The target is a universal stress protein from Carnobacteriaceae: MRSDYKNILVPVDGSEQAEQSFKTAVEIAKRNNAKLHILYVLDTRNVSLSPEYQPVTTGMTDHVEKQFVQEMVKYATEAGVETQETITNGNPLTLIAEAFPKEYDIDLIIVGATGKGAITRALVGSVSQYVVKHAPCDVLVAR

The starting design is a 65-residue minibinder: HRRRFVVRVRIGDDEYTIGLVDRPDDENEEFYVENPDTALVAGRRLMREAGLYFDDDNIISVREV

Folding the sequences together gives this model.
């Protein structure tokens, strides 16, 4: 067997597909005694930002996202899985496939086949396609 | 550069995609991902960890990328 996974990354976005991939990630983390890294990316690719302006999150946006992530932390903790959660702004492609794997020594990434805005379950979203081809570690595209 | 494989399987109506990267520092040679066959071994183990099983009839493709 390849060495047991030690650090598993599961990006989440509040969609039903991300919820399923998250539950799969919890089960794999439990079987491997791995730390589960929960990442919520506030996607800024669709927002034009001037260098002179800093992104400002509203209190309501921060509260909703924090509450959602805390529910996932609770689910994983109740399953006996050590977690670390991060909510951040940025480009999900580079955060998931490059920055987080480098920073936290991620050795498995679990992504949903589709994300927010997906039309059908037959589609594979741009995030999952990019991560499979560019991540420095194993990837499971979960359904 | 590191070798990379993509394994695609179909179980029922669902398609799954597994990306596997060779890890040159892995001391366990039995599980190096060096070719399509070793990629399939690693992919089967990962899918089993997710509670899913596939055999040869389920394999759509194994490609080095």
């Amino acid at each position: 067997m390849r060495s047991d996974y030690k650090n598993i990354l599961v990006p989440v976005d509040g969609s039903e597909q991300a919820e399923q991939s998250f539950k799969t990630a919890v089960e794999i983390a439990k079987r491997n005694n791995a730390k589960l890294h929960i990442l919520y990316v506030l996607d800024t690719r669709n927002v034009s930002l001037s260098p002179e302006y800093q992104p400002v999150t509203t209190g309501m946006t921060d509260h909703v996202e924090k509450q959602f992530v805390q529910e996932m932390v609770k689910y994983a903790t109740e399953a006996g899985v050590e977690t670390q959660e991060t909510i951040t702004n940025g480009n999900p492609l580079t955060l998931i496939a490059e920055a987080f794997p480098k920073e936290y020594d991620i050795d498995l990434i679990i992504v949903g086949a589709t994300g927010k805005g997906a039309i059908t379950r037959a589609l594979v979203g741009s995030v999952s396609q990019y991560v499979v081809k560019h991540a420095p570690c194993d990837v499971l595209v979960a359904r | 550069h590191r070798r990379r494989f993509v394994v695609r399987v179909r179980i029922g109506d669902d398609e799954y995609t597994i990306g596997l990267v060779d890890r040159p520092d892995d001391e366990n040679e039995e599980f190096y991902v060096e070719n399509p066959d070793t990629a399939l071994v690693a992919g089967r183990r990962l899918m089993r960890e997710a509670g899913l099983y596939f055999d040869d009839d389920n394999i759509i493709s194994v490609r080095e990328v």

The binder's second strand pairs with the target strand bearing Val139 and Val141, beside target Val132. Its helix lies against target Tyr5, Ile28 and Leu108. All structures and outcomes here are computed predictions, untested by experiment. Each design alters the working design, the best one so far.

## Design 1

Q: Do V21I and E49Y weaken or strengthen predicted binding?

A: They strengthen it, and both are kept. On the binder's helix, Tyr49 gives up glutamate's hydrogen bond to target Asn32 but makes one to Asp4, and its ring reaches target Tyr5. Binder Ile21 meets target Pro136 and Cys137 as valine did. Broader aromatic packing may help, though the changes are not separated here.

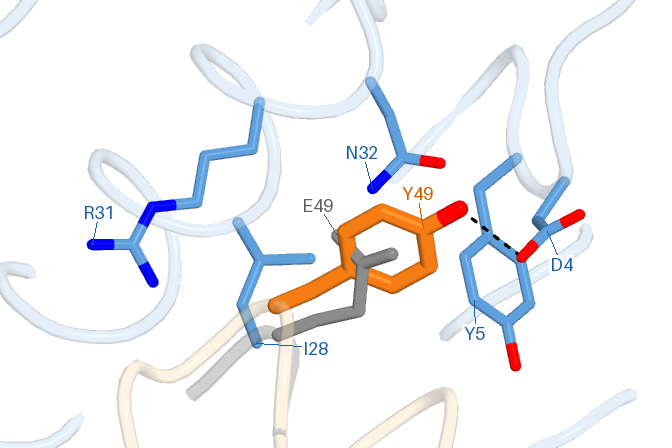
E49Y, with the old side chain gray, the new one orange, and target Asp4, Tyr5, Ile28, Arg31 and Asn32 blue. The close-ups each come from a single predicted structure, whose polar contacts are dashed; the text goes by what most predictions agree on, which may be fewer bonds.

## Design 2

Q: True or false: G19L and V65Q would boost predicted affinity.

A: True, and both join the working design. Binder Leu19 keeps the strand pairing and adds a hydrophobic side chain against target Val132 and Val139, plausibly filling space that glycine left empty. At the binder's end, Gln65 hydrogen-bonds to the backbone of target Val132, where valine made no lasting contact.

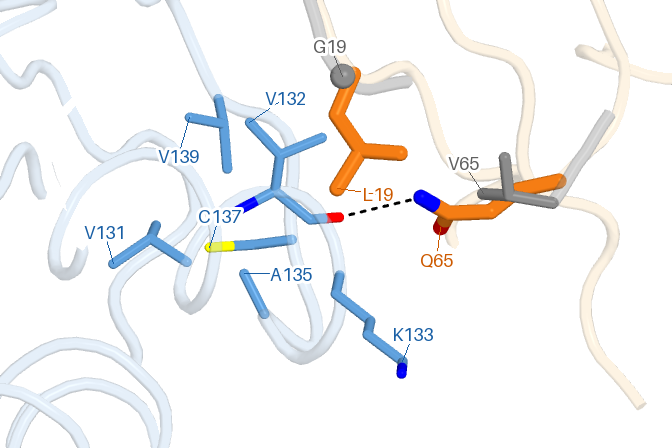
G19L and V65Q near target Val132, Lys133 and Val139.

## Design 3

Q: Are N28D and A50T harmful or helpful to the modelled complex?

A: Very harmful. Binder Thr50 still meets target Ile28, but nearby binder Leu46 loses target Tyr5 and Leu108. The binder's loop residue Asp28 only grazes target Arg2. The branched threonine may keep the helix from seating closely.

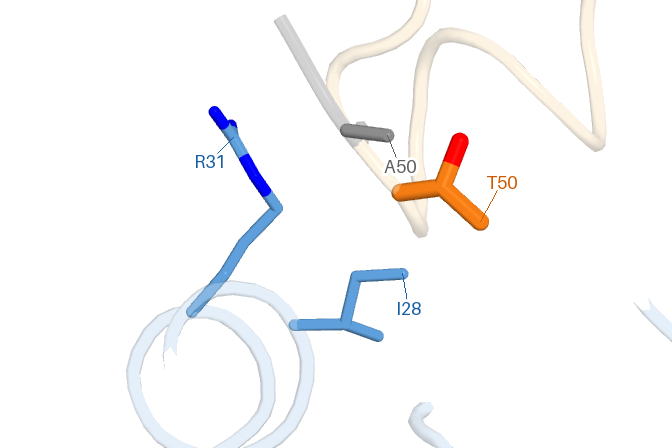
A50T near target Ile28 and Arg31, with the old binder laid onto the new pose.

## Design 4

Q: Do D26R and Y32H reduce the binder's predicted hold on the target?

A: No, the hold becomes firmer, and both are carried forward. Neither new loop residue contacts the target steadily, although the old Asp26 brushed target Met1 and Arg2. Binder Arg23 leaves the like-charged target Arg2 and, along with binder Phe31 and Arg45, engages target Asp4. The benefit therefore seems indirect.

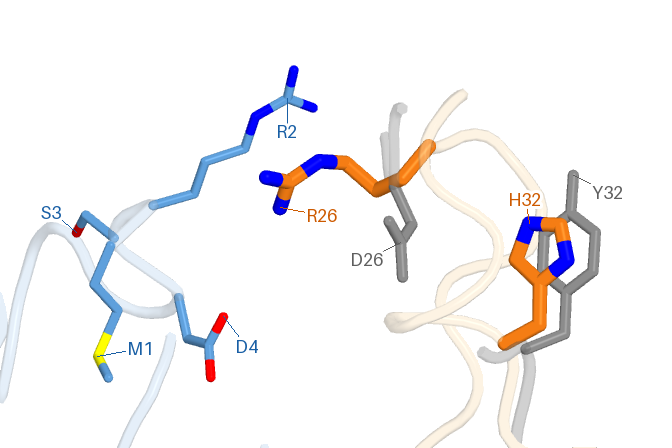
D26R and Y32H with target Met1, Arg2, Ser3 and Asp4.

## Design 5

Q: Do L19Y and R45L weaken or strengthen computed binding?

A: They weaken it greatly. Binder Tyr19 extends to target Val141, while binder Thr17 loses its packing against target Val132 and Val141, suggesting that the ring crowds its strand neighbour. On the binder's helix, Leu45 gives up arginine's salt bridge to target Asp4.

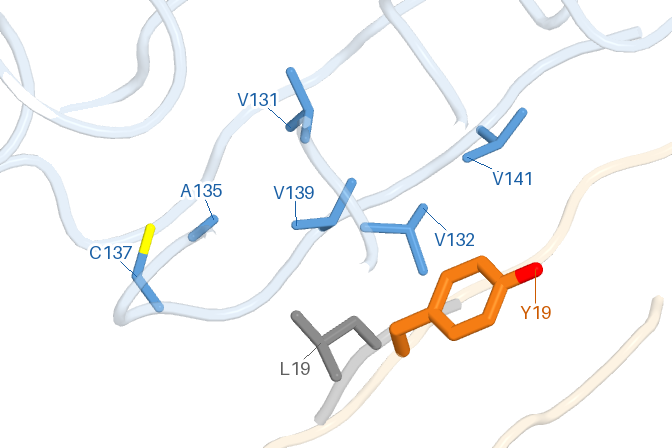
L19Y beside target Val132, Val139 and Val141.

## Design 6

Q: True or false: R4V and N28Q would raise expected affinity.

A: False; it falls. On the binder's first strand, Arg4 hydrogen-bonds to the backbone of target Val132, Lys133 and Ala135, at a helix end whose carbonyls suit a positive charge. Valine cannot do this. Binder Arg2 takes over those bonds, but Thr17 loses its packing, and the binder's new Gln28 makes no lasting contact.

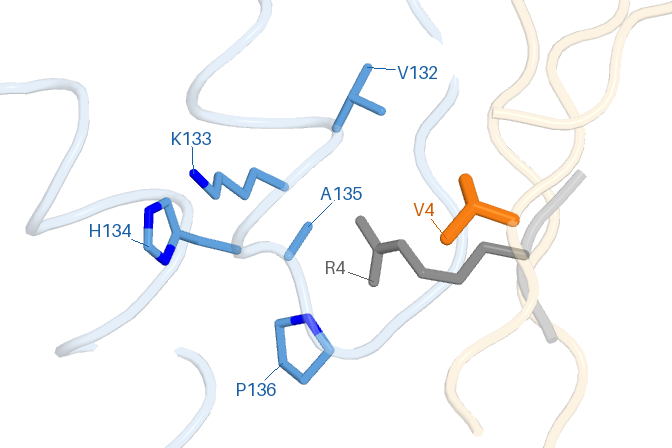
R4V near target Val132, Lys133 and Ala135.

## Design 7

Q: Are L19N and N28Y harmful or helpful to the predicted complex?

A: Harmful. Binder Asn19 gains a hydrogen bond to the backbone of target Cys137 but loses leucine's contact with target Val132. A polar amide probably suits this greasy patch less well. Binder Tyr28 leans against target Arg2 without rescuing the pair.

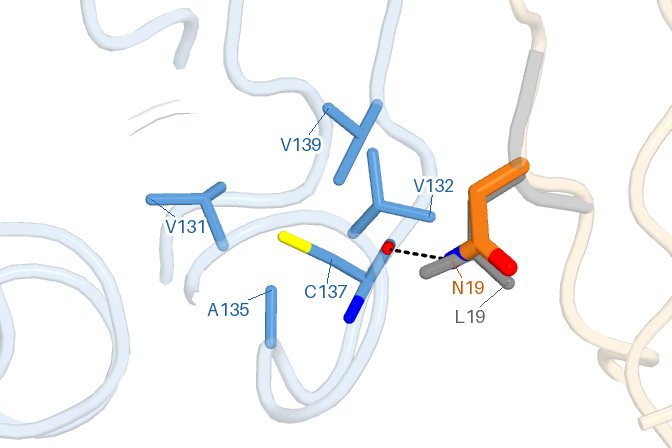
L19N beside target Val132, Cys137 and Val139.

## Design 8

Q: Do D14E and Q65F loosen the binder's modelled hold?

A: Yes, the hold is reduced. On the pairing strand, binder Glu14 adds a salt bridge to target Arg143. Binder Phe65, however, cannot make glutamine's hydrogen bond to target Val132 and merely skims Lys133. That loss may outweigh the new charge pair.

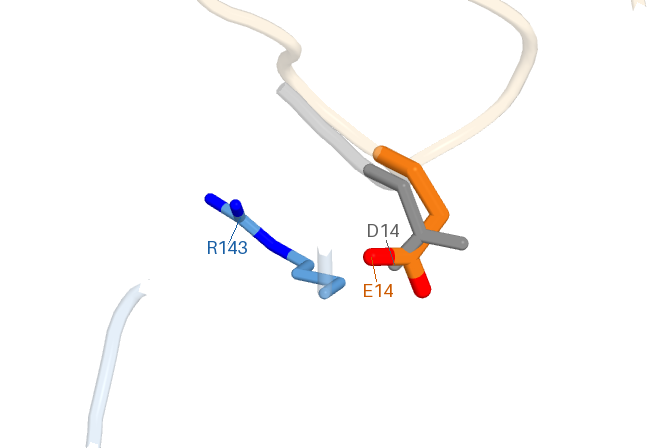
D14E beside target Arg143.

## Design 9

Q: Do L46F and A50F weaken or strengthen predicted binding?

A: They weaken it sharply. Both rings on the binder's helix reach target Leu140, and Phe50 also meets target Thr24. Yet binder Thr17 loses target Val132, and binder Arg45 no longer rests against target Asp4. The added bulk may disturb the overall fit despite touching more residues locally.

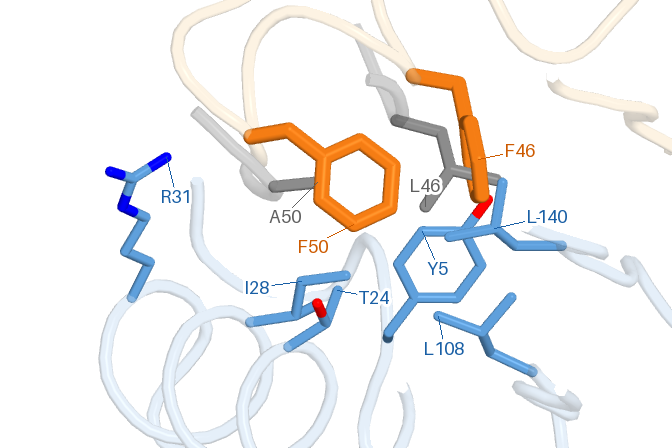
L46F and A50F among target Tyr5, Thr24, Ile28, Leu108 and Leu140.

## Design 10

Q: True or false: D14A and I18A would boost computed affinity.

A: False; it drops steeply. Binder Ala14 loses aspartate's contact with target Arg143, while binder position 18 only brushes target Val139 and Leu140 before and after. These contacts hardly explain so large a drop. Ile18 may instead support the binder's own fold.

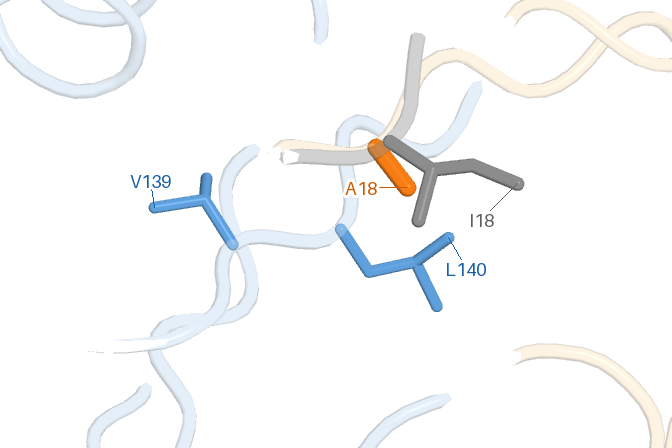
I18A near target Val139 and Leu140.

## Design 11

Q: Are Y16I and A50G harmful or helpful to the modelled complex?

A: Very harmful. The binder can no longer be placed reliably, so its new contacts are unknown. In the working design, Tyr16 meets target Ala142 and Ala50 meets target Ile28. Glycine removes a methyl group and tends to destabilize helices, but either change could be responsible.

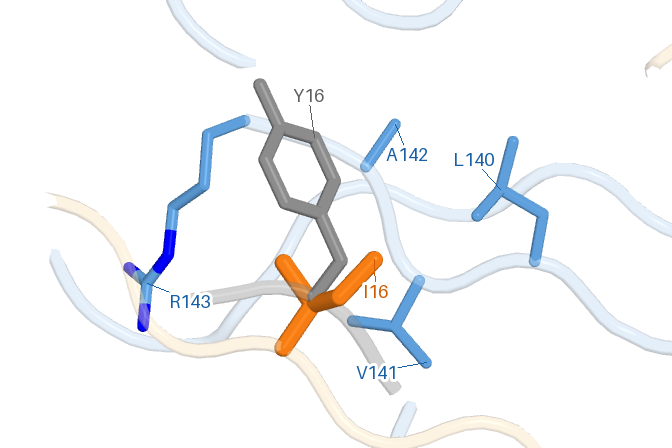
Y16I laid onto the earlier design's pose, near target Leu140, Ala142 and Arg143.

## Design 12

Q: Do L20V and R45E reduce the predicted hold on the target?

A: No, it is about the same, and the working design stands. Binder Val20 rests on target Asp138, which leucine only grazed. Binder Glu45 trades the salt bridge with target Asp4 for contacts with target Met1 and Arg2, so that bridge appears replaceable.

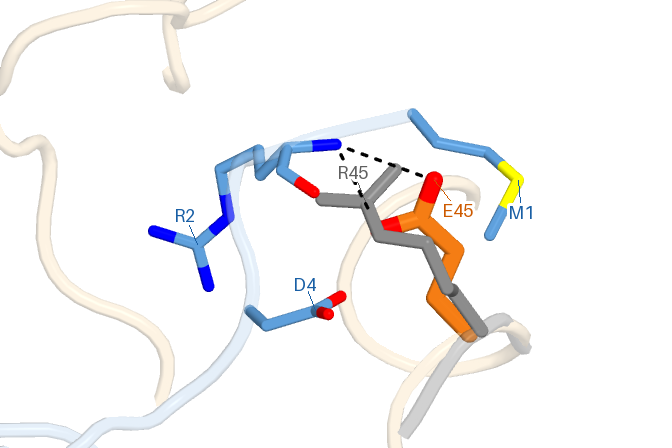
R45E near target Met1, Arg2 and Asp4.

## Design 13

Q: Do E15Q and Y16F weaken or strengthen expected binding?

A: Neither; it is steady, and they are not kept. Binder Phe16 retains target Ala142 and adds Leu140, suggesting that tyrosine's hydroxyl is dispensable. Binder Gln15 loses a backbone hydrogen bond to target Arg143, with no clear net cost.

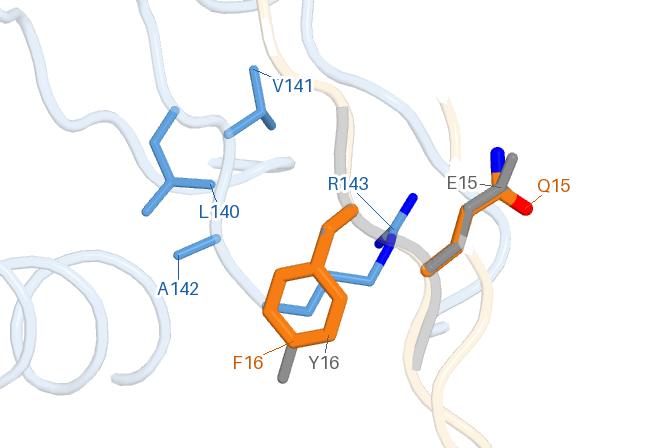
Y16F and E15Q along target Leu140, Val141, Ala142 and Arg143.

## Design 14

Q: True or false: R23Y and L46P would raise predicted affinity.

A: False; it falls a long way, and the binder shifts position. Its Pro46 loses leucine's contacts with target Tyr5 and Leu108 and probably distorts the helix, since proline lacks a backbone amide hydrogen. Binder Tyr23 also forfeits arginine's hydrogen bond to target Asp4.

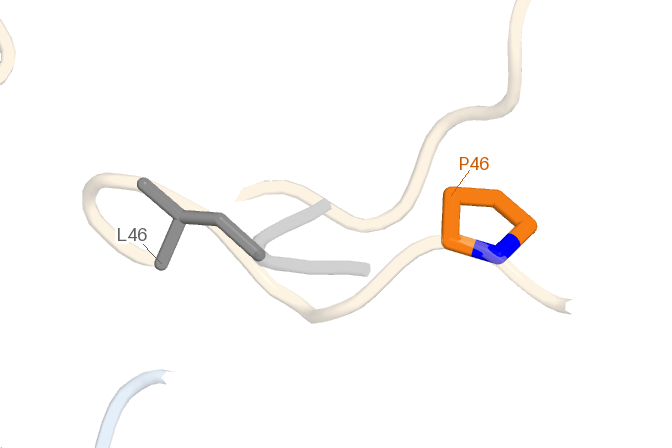
L46P, with the old binder laid onto the new pose and no target residue close enough to draw.

## Design 15

Q: Are N28D and Y49F harmful or helpful to the computed complex?

A: Roughly neutral, so neither is adopted. Binder Phe49 keeps tyrosine's packing without its hydrogen bond to target Asp4, suggesting that the ring matters most. Binder Asp28 forms a salt bridge with target Arg2. Its tolerance here points to A50T as the likely problem in design 3.

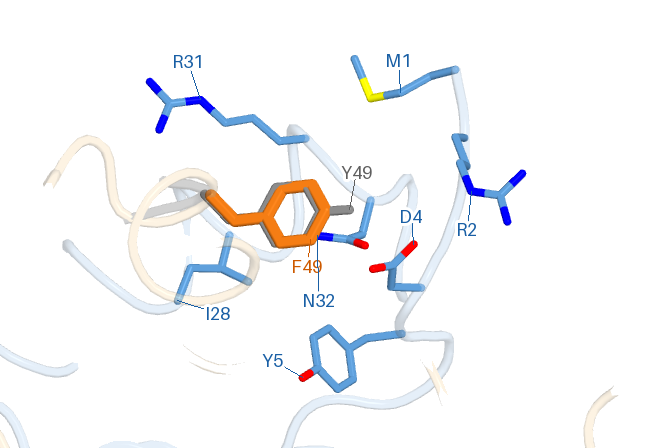
Y49F among target Asp4, Tyr5, Ile28, Arg31 and Asn32.

## Design 16

Q: Do R4L and R48N reduce the binder's modelled hold?

A: Yes, greatly, and the binder moves on the target. Its Leu4 cannot make arginine's hydrogen bonds and only grazes target Val132, while its Asn48 loses a backbone hydrogen bond to target Arg31. As in design 6, losing binder Arg4 is a plausible cause, though it is not isolated.

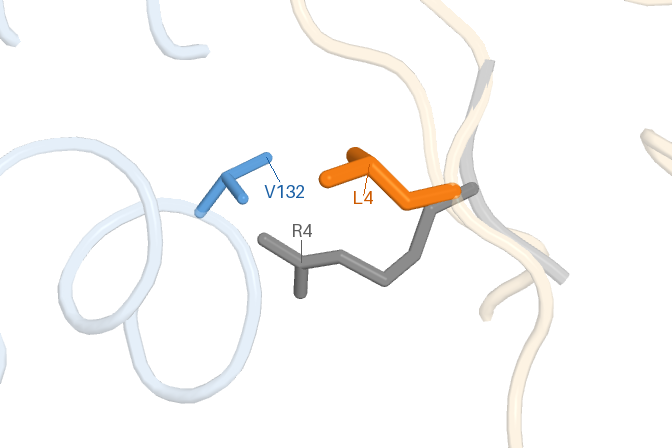
R4L near target Val132, with the old binder laid onto the new pose.

## Design 17

Q: Do I21V and F31A weaken or strengthen predicted binding?

A: Neither; it stays level, and the working design remains. Binder Val21 makes the same contacts as isoleucine, which suggests that E49Y drove the gain in design 1. Binder Ala31 loses phenylalanine's contact with target Asp4, apparently a minor one.

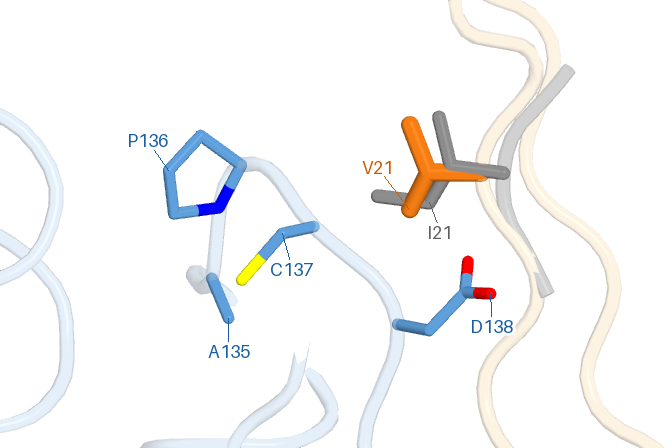
I21V beside target Pro136, Cys137 and Asp138.

## Design 18

Q: True or false: L46M and M47W would boost expected affinity.

A: False; it plunges, and no dependable arrangement of the complex emerges. Binder Leu46 normally sits against target Tyr5 and Leu108, while binder Met47 skims target Leu140. A bulky tryptophan might disrupt the helix's packing, but there are no reliable new contacts to confirm this.

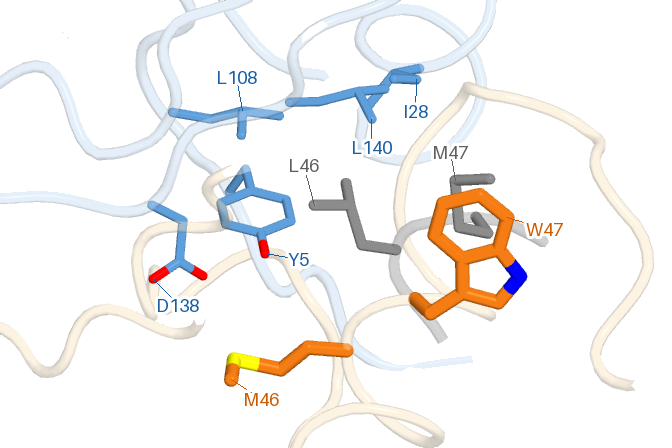
L46M and M47W laid onto the earlier design's pose, near target Tyr5, Leu108 and Leu140.

## What the target favors

The best overall is design 4, which carries G19L, V21I, D26R, Y32H, E49Y and V65Q and is predicted to bind far better than the start: HRRRFVVRVRIGDDEYTILLIDRPDRENEEFHVENPDTALVAGRRLMRYAGLYFDDDNIISVREQ

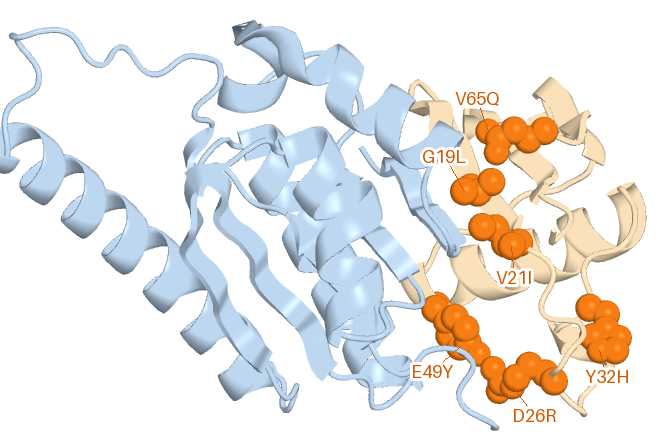
The final complex, with the target pale blue, the binder pale orange and the changed side chains as orange spheres.

The predictions favor a binder strand paired with target Val139 and Val141 through binder positions 19 and 17. Position 19 suits a medium hydrophobic side chain such as leucine, while position 21 accepts valine or isoleucine, and position 16 tyrosine or phenylalanine. They also favor hydrogen-bond donors, binder Arg4 and Gln65, facing the target backbone around Val132.

On the binder's helix, they favor leucine at 46 against target Tyr5 and Leu108, an aromatic ring at 49, and alanine at 50 against target Ile28. Binder positions 28, 31 and 45 appear more forgiving.

Because the changes come in pairs, single-residue lessons remain inferences. The predictions argue against tyrosine or asparagine at binder position 19, hydrophobic replacements for binder Arg4, trimming the pairing strand to alanines, and putting extra bulk, proline or glycine into the helix around positions 46 and 50.